The surface this nanobody covers combines largely nonpolar strands, neighbouring helices and a loop carrying acidic side chains. It belongs to a DUF4440 domain-containing protein from Sphingomonas.

Target sequence: MSLALLLGALVALSPADTEQAKVLATIDAAFAGITARDSAAIAAQLRVTGTATVIMEKPDGTRTVRNVPLAAWAEASPGTEHYEERMIAPEVRVEGEMASVWGPYTFAIDGTVRHCGFQHFDLVREAGQWKIQNVTWSVRTAGCPPK

Starting nanobody: DVQLVESGGGLVQAGGSLRLSCAASGFTFSSYKMYWGRQAPGKGREWVSGIDSGGGTTAYASSVKGRFTISRDNAKNTLYLQMNNLKPEDTALYYCVKPEDDWDSRAGLLSEFAYWGQGTQVTVSS

Computed backbone of the complex, before any changes:
């Protein structure tokens, strides 16, 4: 590489930055599947086995925790309203064939944020592809950022 | 308070049909997506079918798709499940399910975040 490219190295992607982008692409594809109500497209981003764990934070201060098979996270509900799930500036860590993603998220229906919280993904790389192994997230309906 | 009262269960031979009903009260029925769930002996609760608030779209678990039909009558606050070509593996306690909130959640995530009725037993003999 030339000396000019070394001076640009602050903007150059490292191999770790490239793998971080691939990890996020898996999550974005799952969220696109949620918007499309396409259970098969969501399931394609998931390991065959795994766990989805949701913590509901109710307005009265109570909290409930539910653990279901990861496949249940892919199952779309009926309806025509527009769903949008987004993570906000997530932190990504990659080491070999494992990754984690952590950050706040919002879930919007027809352009209105209906719930929010924090979301954590465990991912595993198999045959060159990142797959979601586990997802854990909290759900609250108050104090959500506007969209 | 939310009340969900299921009926129409019974004993039926394999290949037979049953129609389940759910009388709903204590909430604005027409504002909510509604679901059927079931629990077979020795298994956890699972979702079966869902219908949007207006009745225009439906969804089914893969194990029942093509055999079961969900419908609703918003004027009567009633949810229905037509079950055709019943199999022994359909033997379960069937529940009417109302989501906890009107913002909808994915069908597979309902069991802790929904109101479940008392259930109606469906038994399919081989």
């Amino acid at each position: 590489m030339s000396l000019a490219l070394l001076l640009g190295a602050l903007v150059a992607l490292s191999p770790a930055d490239t793998e971080q982008a691939k990890v996020l692409a898996t999550i974005d594809a799952a969220f696109a599947g949620i918007t499309a109500r396409d259970s098969a497209a969501i399931a394609a981003q998931l390991r065959v086995t795994g766990t989805a764990t949701v913590i509901m934070e109710k307005p009265d201060g109570t909290r409930t925790v539910r653990n279901v098979p990861l496949a249940a996270w892919a199952e779309a509900s009926p309806g025509t309203e527009h769903y949008e799930e987004r993570m906000i500036a997530p932190e990504v860590r990659v080491e070999g064939e494992m990754a984690s993603v952590w950050g706040p998220y919002t879930f919007a229906i027809d352009g209105t944020v209906r719930h929010c919280g924090f979301q954590h993904f465990d991912l595993v790389r198999e045959a060159g592809q990142w797959k979601i192994q586990n997802v854990t997230w909290s759900v609250r309906t108050a104090g959500c950022p506007p969209k | 308070d939310v009340q969900l009262v299921e009926s129409g269960g019974g004993l039926v031979q394999a290949g037979g049909s049953l129609r389940l009903s759910c009388a709903a009260s204590g909430f604005t029925f027409s504002s909510y997506k509604m679901y059927w769930g079931r629990q077979a002996p020795g298994k956890g609760r699972e979702w079966v079918s869902g219908i949007d608030s207006g009745g225009g779209t439906t969804a089914y678990a893969s194990s029942v798709k093509g055999r079961f039909t969900i419908s609703r009558d918003n004027a009567k606050n009633t949810l229905y499940l037509q079950m055709n070509n019943l199999k022994p593996e359909d033997t379960a306690l069937y529940y009417c399910v109302k989501p906890e909130d009107d913002w909808d959640s994915r069908a597979g995530l309902l069991s802790e975040f929904a109101y479940w009725g008392q259930g109606t037993q469906v038994t399919v003999s081989s």

Every structure and every rise or fall in binding here is computed, with no measurement to confirm it. Numbering runs sequentially along each chain, not by an antibody scheme. Changes are always in the binder, and target residues are marked as such.

## A lysine and a leucine

K33, in CDR1, forms a salt bridge with target E81 and hydrogen bonds to target Y83 and the P78 backbone. L109, in CDR3, rests on target W137. Would K33->R/L109->Q be expected to raise or lower binding?

Lower it sharply, most likely. Arginine keeps the salt bridge but loses the bond to target Y83, while glutamine leaves target W137. Either loss could matter, and the starting design remains the current lead.

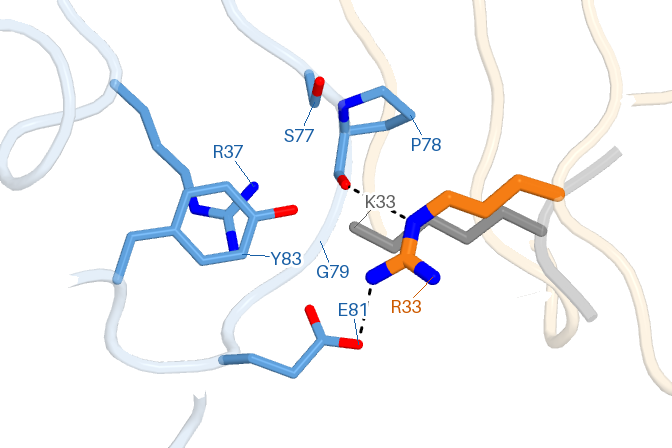
K33->R beside target P78, E81 and Y83, with the old side chain gray, the new one orange and target residues blue. These views use one predicted model apiece and draw its polar contacts as dashes; some don't hold up in repeat predictions, and the text doesn't count them.

## Two aspartates

In CDR3, D102 pairs with target R114, and D104 grazes target S77 and Y83. What is the computed binding outcome of D102->G/D104->N?

Impaired binding is predicted. Asparagine sits much as aspartate did, but glycine cannot form the salt bridge, a plausible cause. Both aspartates stay.

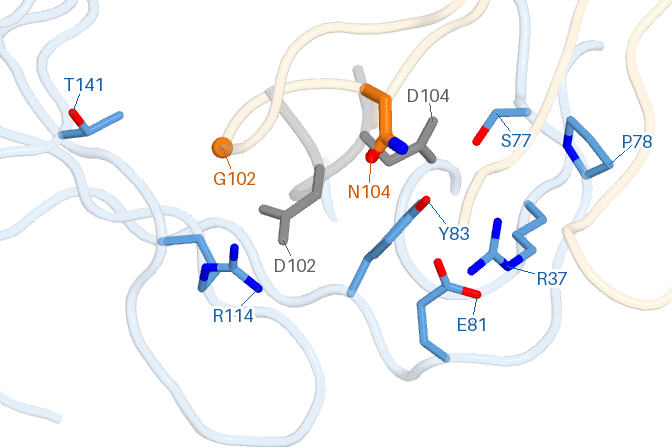
D102->G and D104->N near target S77, Y83 and R114.

## Larger side chains in two loops

D52, in CDR2, brushes target P78 and G79, while G108, in CDR3, brushes target V68, A72 and E75. Does D52->L/G108->A raise predicted binding?

It doesn't; predicted binding falls steeply. The variant has no reliable pose, so contacts cannot explain the result. Neither change is kept.

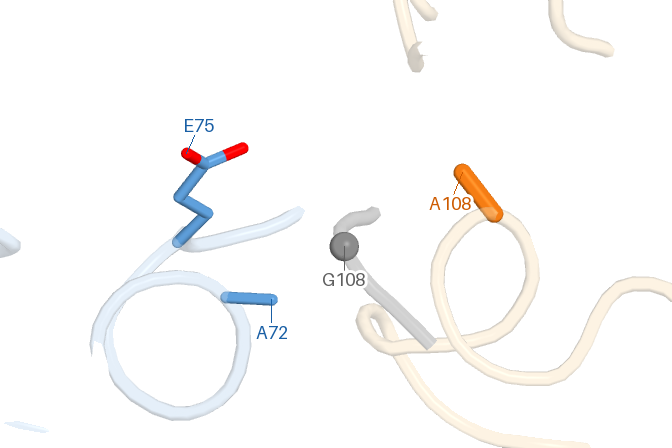
G108->A near target A72 and E75, with the variant laid onto the earlier pose.

## A serine and a glutamate

In CDR3, S105 only skims target S77, and E112 lies against target R66. How does S105->Y/E112->V compare with the current lead?

It probably outperforms it, and becomes the new lead. Tyrosine packs on target M56. Valine contacts target R66 and V68, and its backbone hydrogen bonds to that arginine. The pose shifts, costing K33 its hydrogen bonds, but better nonpolar coverage of the strands may outweigh that.

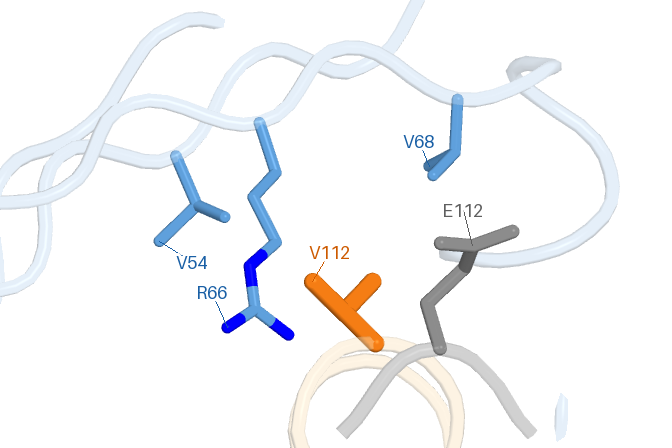
E112->V beside target V54, R66 and V68, with the old binder laid onto the new pose.

## Three neighbours in CDR3

G108 and S111 both hydrogen bond to target E75, the glycine through its backbone. L109 sits on target V54 and W137. Does modelled binding drop with G108->V/L109->T/S111->W?

Yes, it is predicted to drop. Valine reaches target A72, W73 and W137, and tryptophan leans on target E75, but both hydrogen bonds go and threonine makes little contact. W103 also loses target M56 and V139, and E100 its salt bridge to target R66. These losses may outweigh the new packing, and the variant is dropped.

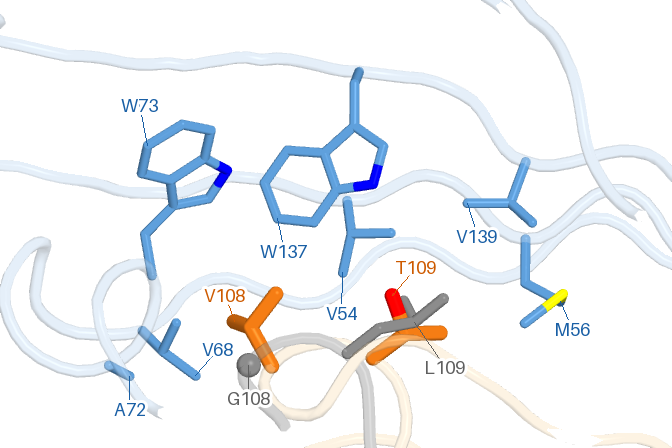
G108->V and L109->T near target V54, A72, W73 and W137.

## One tryptophan out, another in

W103, in CDR3, covers target M56, H115, V139 and T141, while S111 hydrogen bonds to target E75. Is the prediction weaker or stronger with W103->N/S111->W?

Much weaker, as computed. Asparagine finds no stable partner. The new tryptophan contacts target A72 and E75, but G108 loses its backbone bond to the latter. In this pose, little seems to make up for the uncovered patch. The current lead stands.

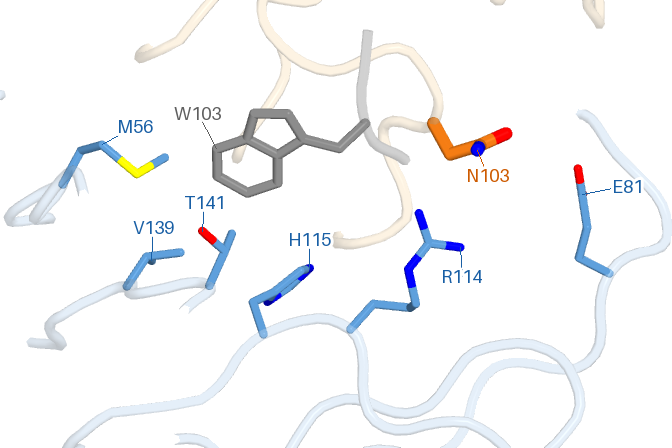
W103->N near target M56, H115, V139 and T141.

## More nonpolar bulk

A59, in CDR2, lies against target P78 and G79, and L109 against target V54 and W137. Is A59->V/L109->F predicted to raise or lower binding?

Lower it considerably, most likely, so neither change stays. Valine keeps the same partners, while phenylalanine trades target V54 for W73. Crowding is possible, but the contacts don't explain so large a fall.

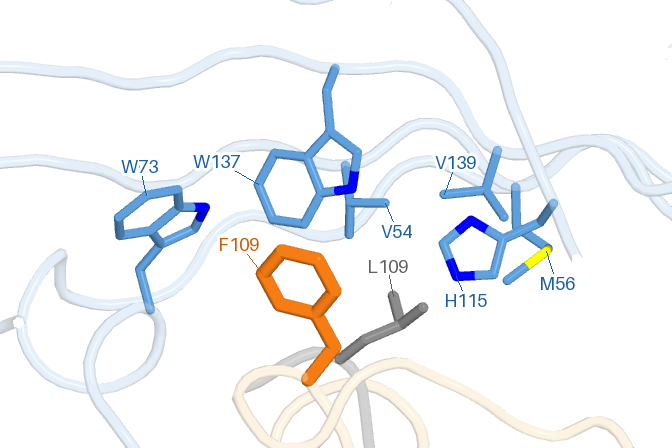
L109->F among target V54, W73 and W137.

## Changes across CDR2 and CDR3

S53, in CDR2, has no regular partner. W103 still covers target M56, H115, V139 and T141, and G108 bonds to the backbone of target E75. What happens to computed binding with S53->Y/W103->N/G108->V?

Improved binding is predicted, making this the current lead. Tyrosine and asparagine only graze the target, whereas valine nestles against target A72, W73 and W137. The pose shifts, and K33 regains its bond to the target P78 backbone. W103->N and G108->V each appeared in a losing variant, so their value seems to depend on the other changes and the pose.

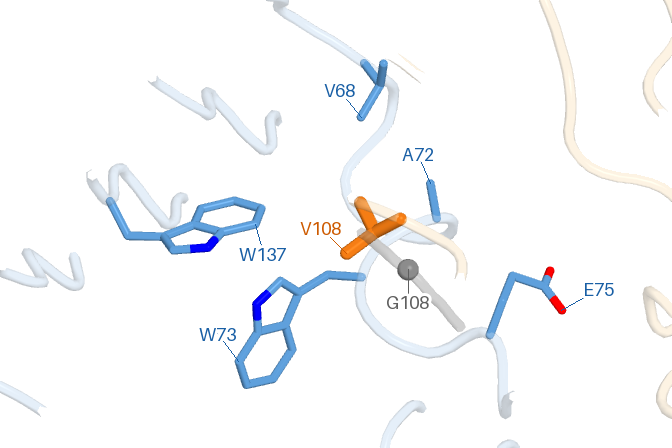
G108->V against target A72, W73 and W137.

## A smaller residue and a larger one

D104 now hydrogen bonds to target Y83, packs on target Y83 and I109, and bonds through its backbone to target H115, though it sits near the like-charged target E81. V108 contacts target A72, W73 and W137. Does D104->S/V108->I raise modelled binding?

It doesn't; it is expected to lower it. Isoleucine keeps valine's partners and adds target V68, but serine loses the hydrogen bonds and most of the packing. That loss is a plausible cause, and the variant is set aside.

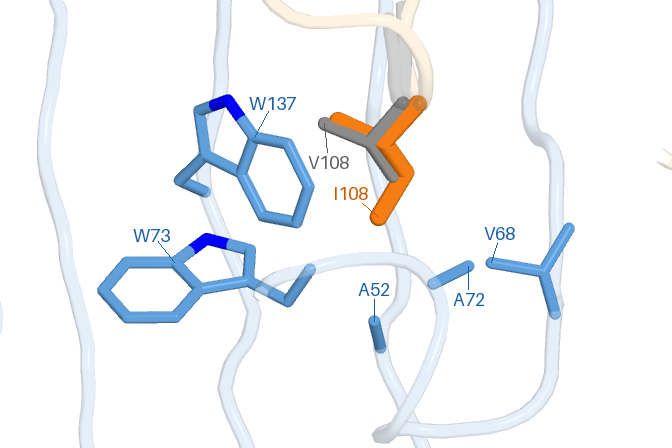
V108->I among target V68, A72, W73 and W137.

## Back to two starting residues

Y105 now rests on target H115, and V112 on target V54, M56, T64 and R66. How does Y105->S/V112->E fare against the current lead?

It probably underperforms it by a wide margin. Serine gains a backbone bond to target S77 and glutamate a salt bridge to target R66, yet most of the pair's packing disappears. Exposed polar contacts compete with water and may be poor compensation. Tyrosine and valine stay.

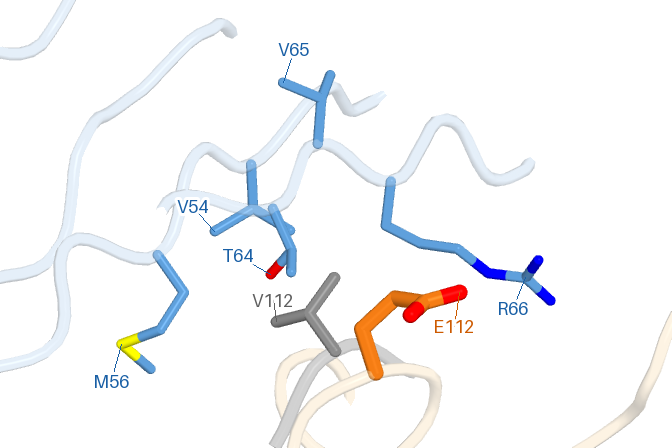
V112->E near target V54, M56, T64 and R66.

## Serine at 109, tryptophan at 111

L109 now contacts target W137 and V139, while S111 skims target V54, R66 and V68. Is binding expected to drop with L109->S/S111->W?

Yes, the prediction is a drop. Serine merely brushes target M56, and tryptophan does little more near target R66 and V68. Packing seems to be given up with nothing in return, and the current lead is unchanged.

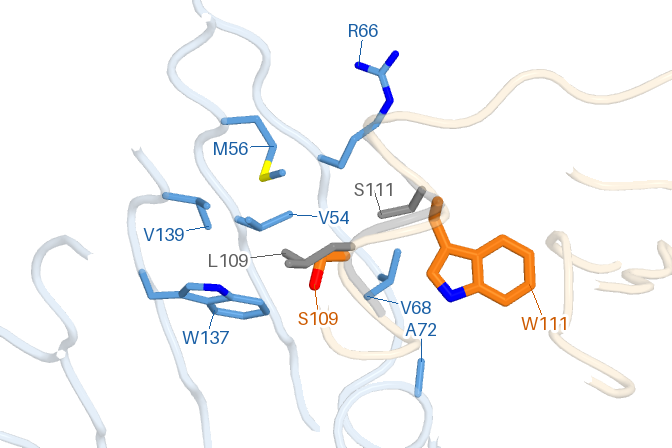
L109->S and S111->W near target M56, R66, V68 and W137.

## Threonine at 109, tryptophan at 111

Again L109 starts on target W137 and V139, with S111 hardly engaged. Is predicted binding weaker or stronger with L109->T/S111->W?

Stronger, as modelled, and this becomes the current lead. Threonine touches the target only lightly, but tryptophan now packs on target V68 and E75 and hydrogen bonds to the glutamate. Y105 gains target M56, V139 and T141.

Only threonine's extra methyl group separates this variant from the previous one, so that branch may help shape the loop and seat its neighbours. The same pair lost alongside G108->V when W103 and S53 were present, so context evidently matters.

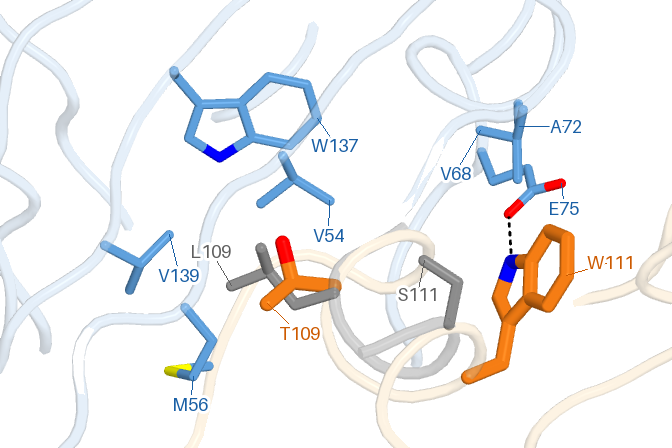
L109->T and S111->W near target V68, E75, W137 and V139.

## Three scattered positions

I51, in CDR2, grazes target P78. In CDR3, E100 forms a salt bridge with target K58, while A107 contacts target E75 and S77, bonding to the serine through its backbone. Would I51->M/E100->Q/A107->T be expected to raise or lower binding?

Lower it greatly, most likely. Methionine has no lasting contact, and glutamine touches target M56 and K58 without the charge pairing. Threonine hydrogen bonds to target S77, but K33 loses its hold on target P78. The lost salt bridge and rearranged loop contacts may both contribute. None of the three is kept.

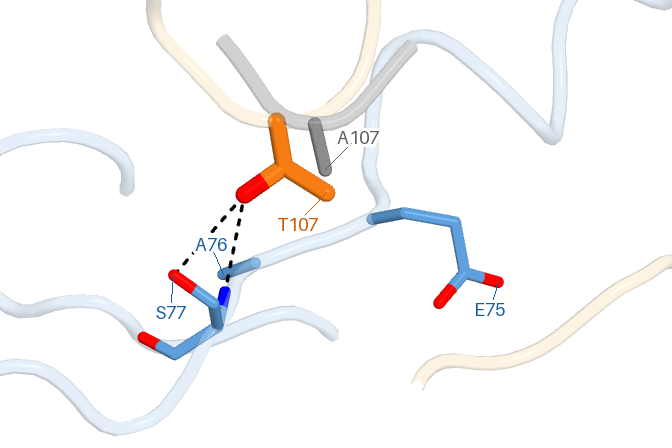
A107->T beside target E75, A76 and S77.

## Two amides and a leucine

D52 lies on target G79, and D104 on target Y83 and I109, hydrogen bonding to the tyrosine. Both are near the negative target E81. V108 contacts target A72 and W137. What is the outcome of D52->N/D104->N/V108->L?

Badly impaired binding is predicted, so the current lead stays. Leucine adds target W73, but N52 disengages, N104 moves to target R114, and K33 lets go of target P78. Any relief of charge repulsion seems too small to repay the lost contacts.

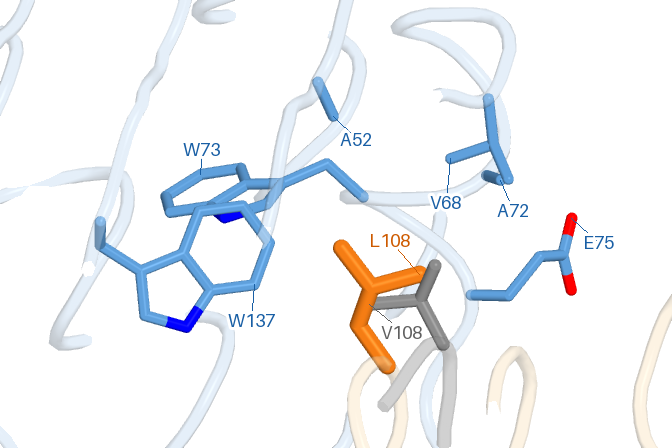
V108->L among target A72, W73 and W137.

## Two residues off the interface

Neither G54, in CDR2, nor L110, in CDR3, touches the target consistently. Does G54->D/L110->A raise computed binding?

It does, in the prediction, and both changes carry forward. The new residues make no consistent contact either. Elsewhere, A59 gains target A76 and V108 regains target W73, while Y105 loses target T141. The effect may come through loop shape, but the contacts leave it unexplained.

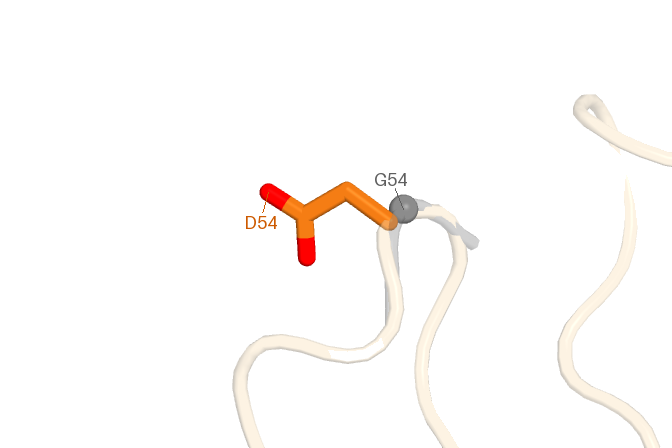
G54->D, with no target residue close enough to be drawn.

## An arginine and a valine

R106, in CDR3, packs on target I34 and F107 and hydrogen bonds to the target W73 backbone. V112 lies on target R66 and bonds to it through its own backbone. How does R106->H/V112->E measure up to the current lead?

It probably falls far short and is not kept. Histidine holds target I34 and W73 but loses target F107. Glutamate swaps the backbone bond for a salt bridge to target R66. The pose shifts and D104 loses its bond to target Y83, suggesting that the new polar contacts come at the expense of overall fit.

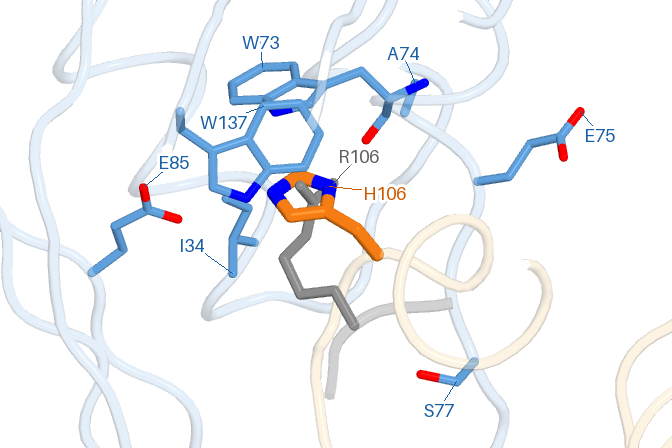
R106->H near target I34, W73 and E85.

## What this target wants

The best design is the one completed by G54->D/L110->A. It has a confidently modelled interface and is predicted to bind far better than the starting nanobody.

Final nanobody: DVQLVESGGGLVQAGGSLRLSCAASGFTFSSYKMYWGRQAPGKGREWVSGIDYDGGTTAYASSVKGRFTISRDNAKNTLYLQMNNLKPEDTALYYCVKPEDDNDYRAVTAWVFAYWGQGTQVTVSS

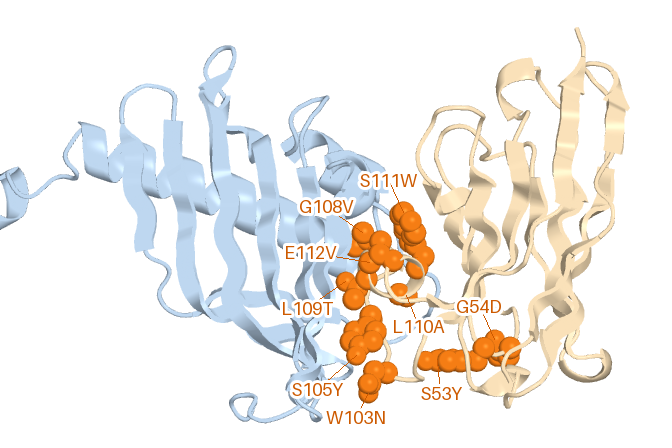
The final complex, with the target pale blue, the binder pale orange and side chains that differ from the start as orange spheres.

The predictions favor a CDR3 that covers the target's strands and helix with nonpolar and aromatic side chains. Y105 covers target M56, H115 and V139, V108 fits against target A72, W73 and W137, and W111 lies on target V68 and E75. V112 and F113 flank target R66, with the phenylalanine also covering target V54, M56 and T64. At binder position 109, threonine beats serine when W111 is present.

They also favor keeping the polar anchors: K33 with target P78, E81 and Y83, D52 and T57 against target G79, E100 with target K58, D104 with target Y83, and the long R106 reaching target I34, W73 and F107.

Variants that restore glutamate at binder position 112, replace D52 or D104, or enlarge V108 all fare worse in the predictions, as do those with glutamine, phenylalanine or serine at 109. Because changes always came in groups, these are cautions about combinations, and several changes appear in both winners and losers.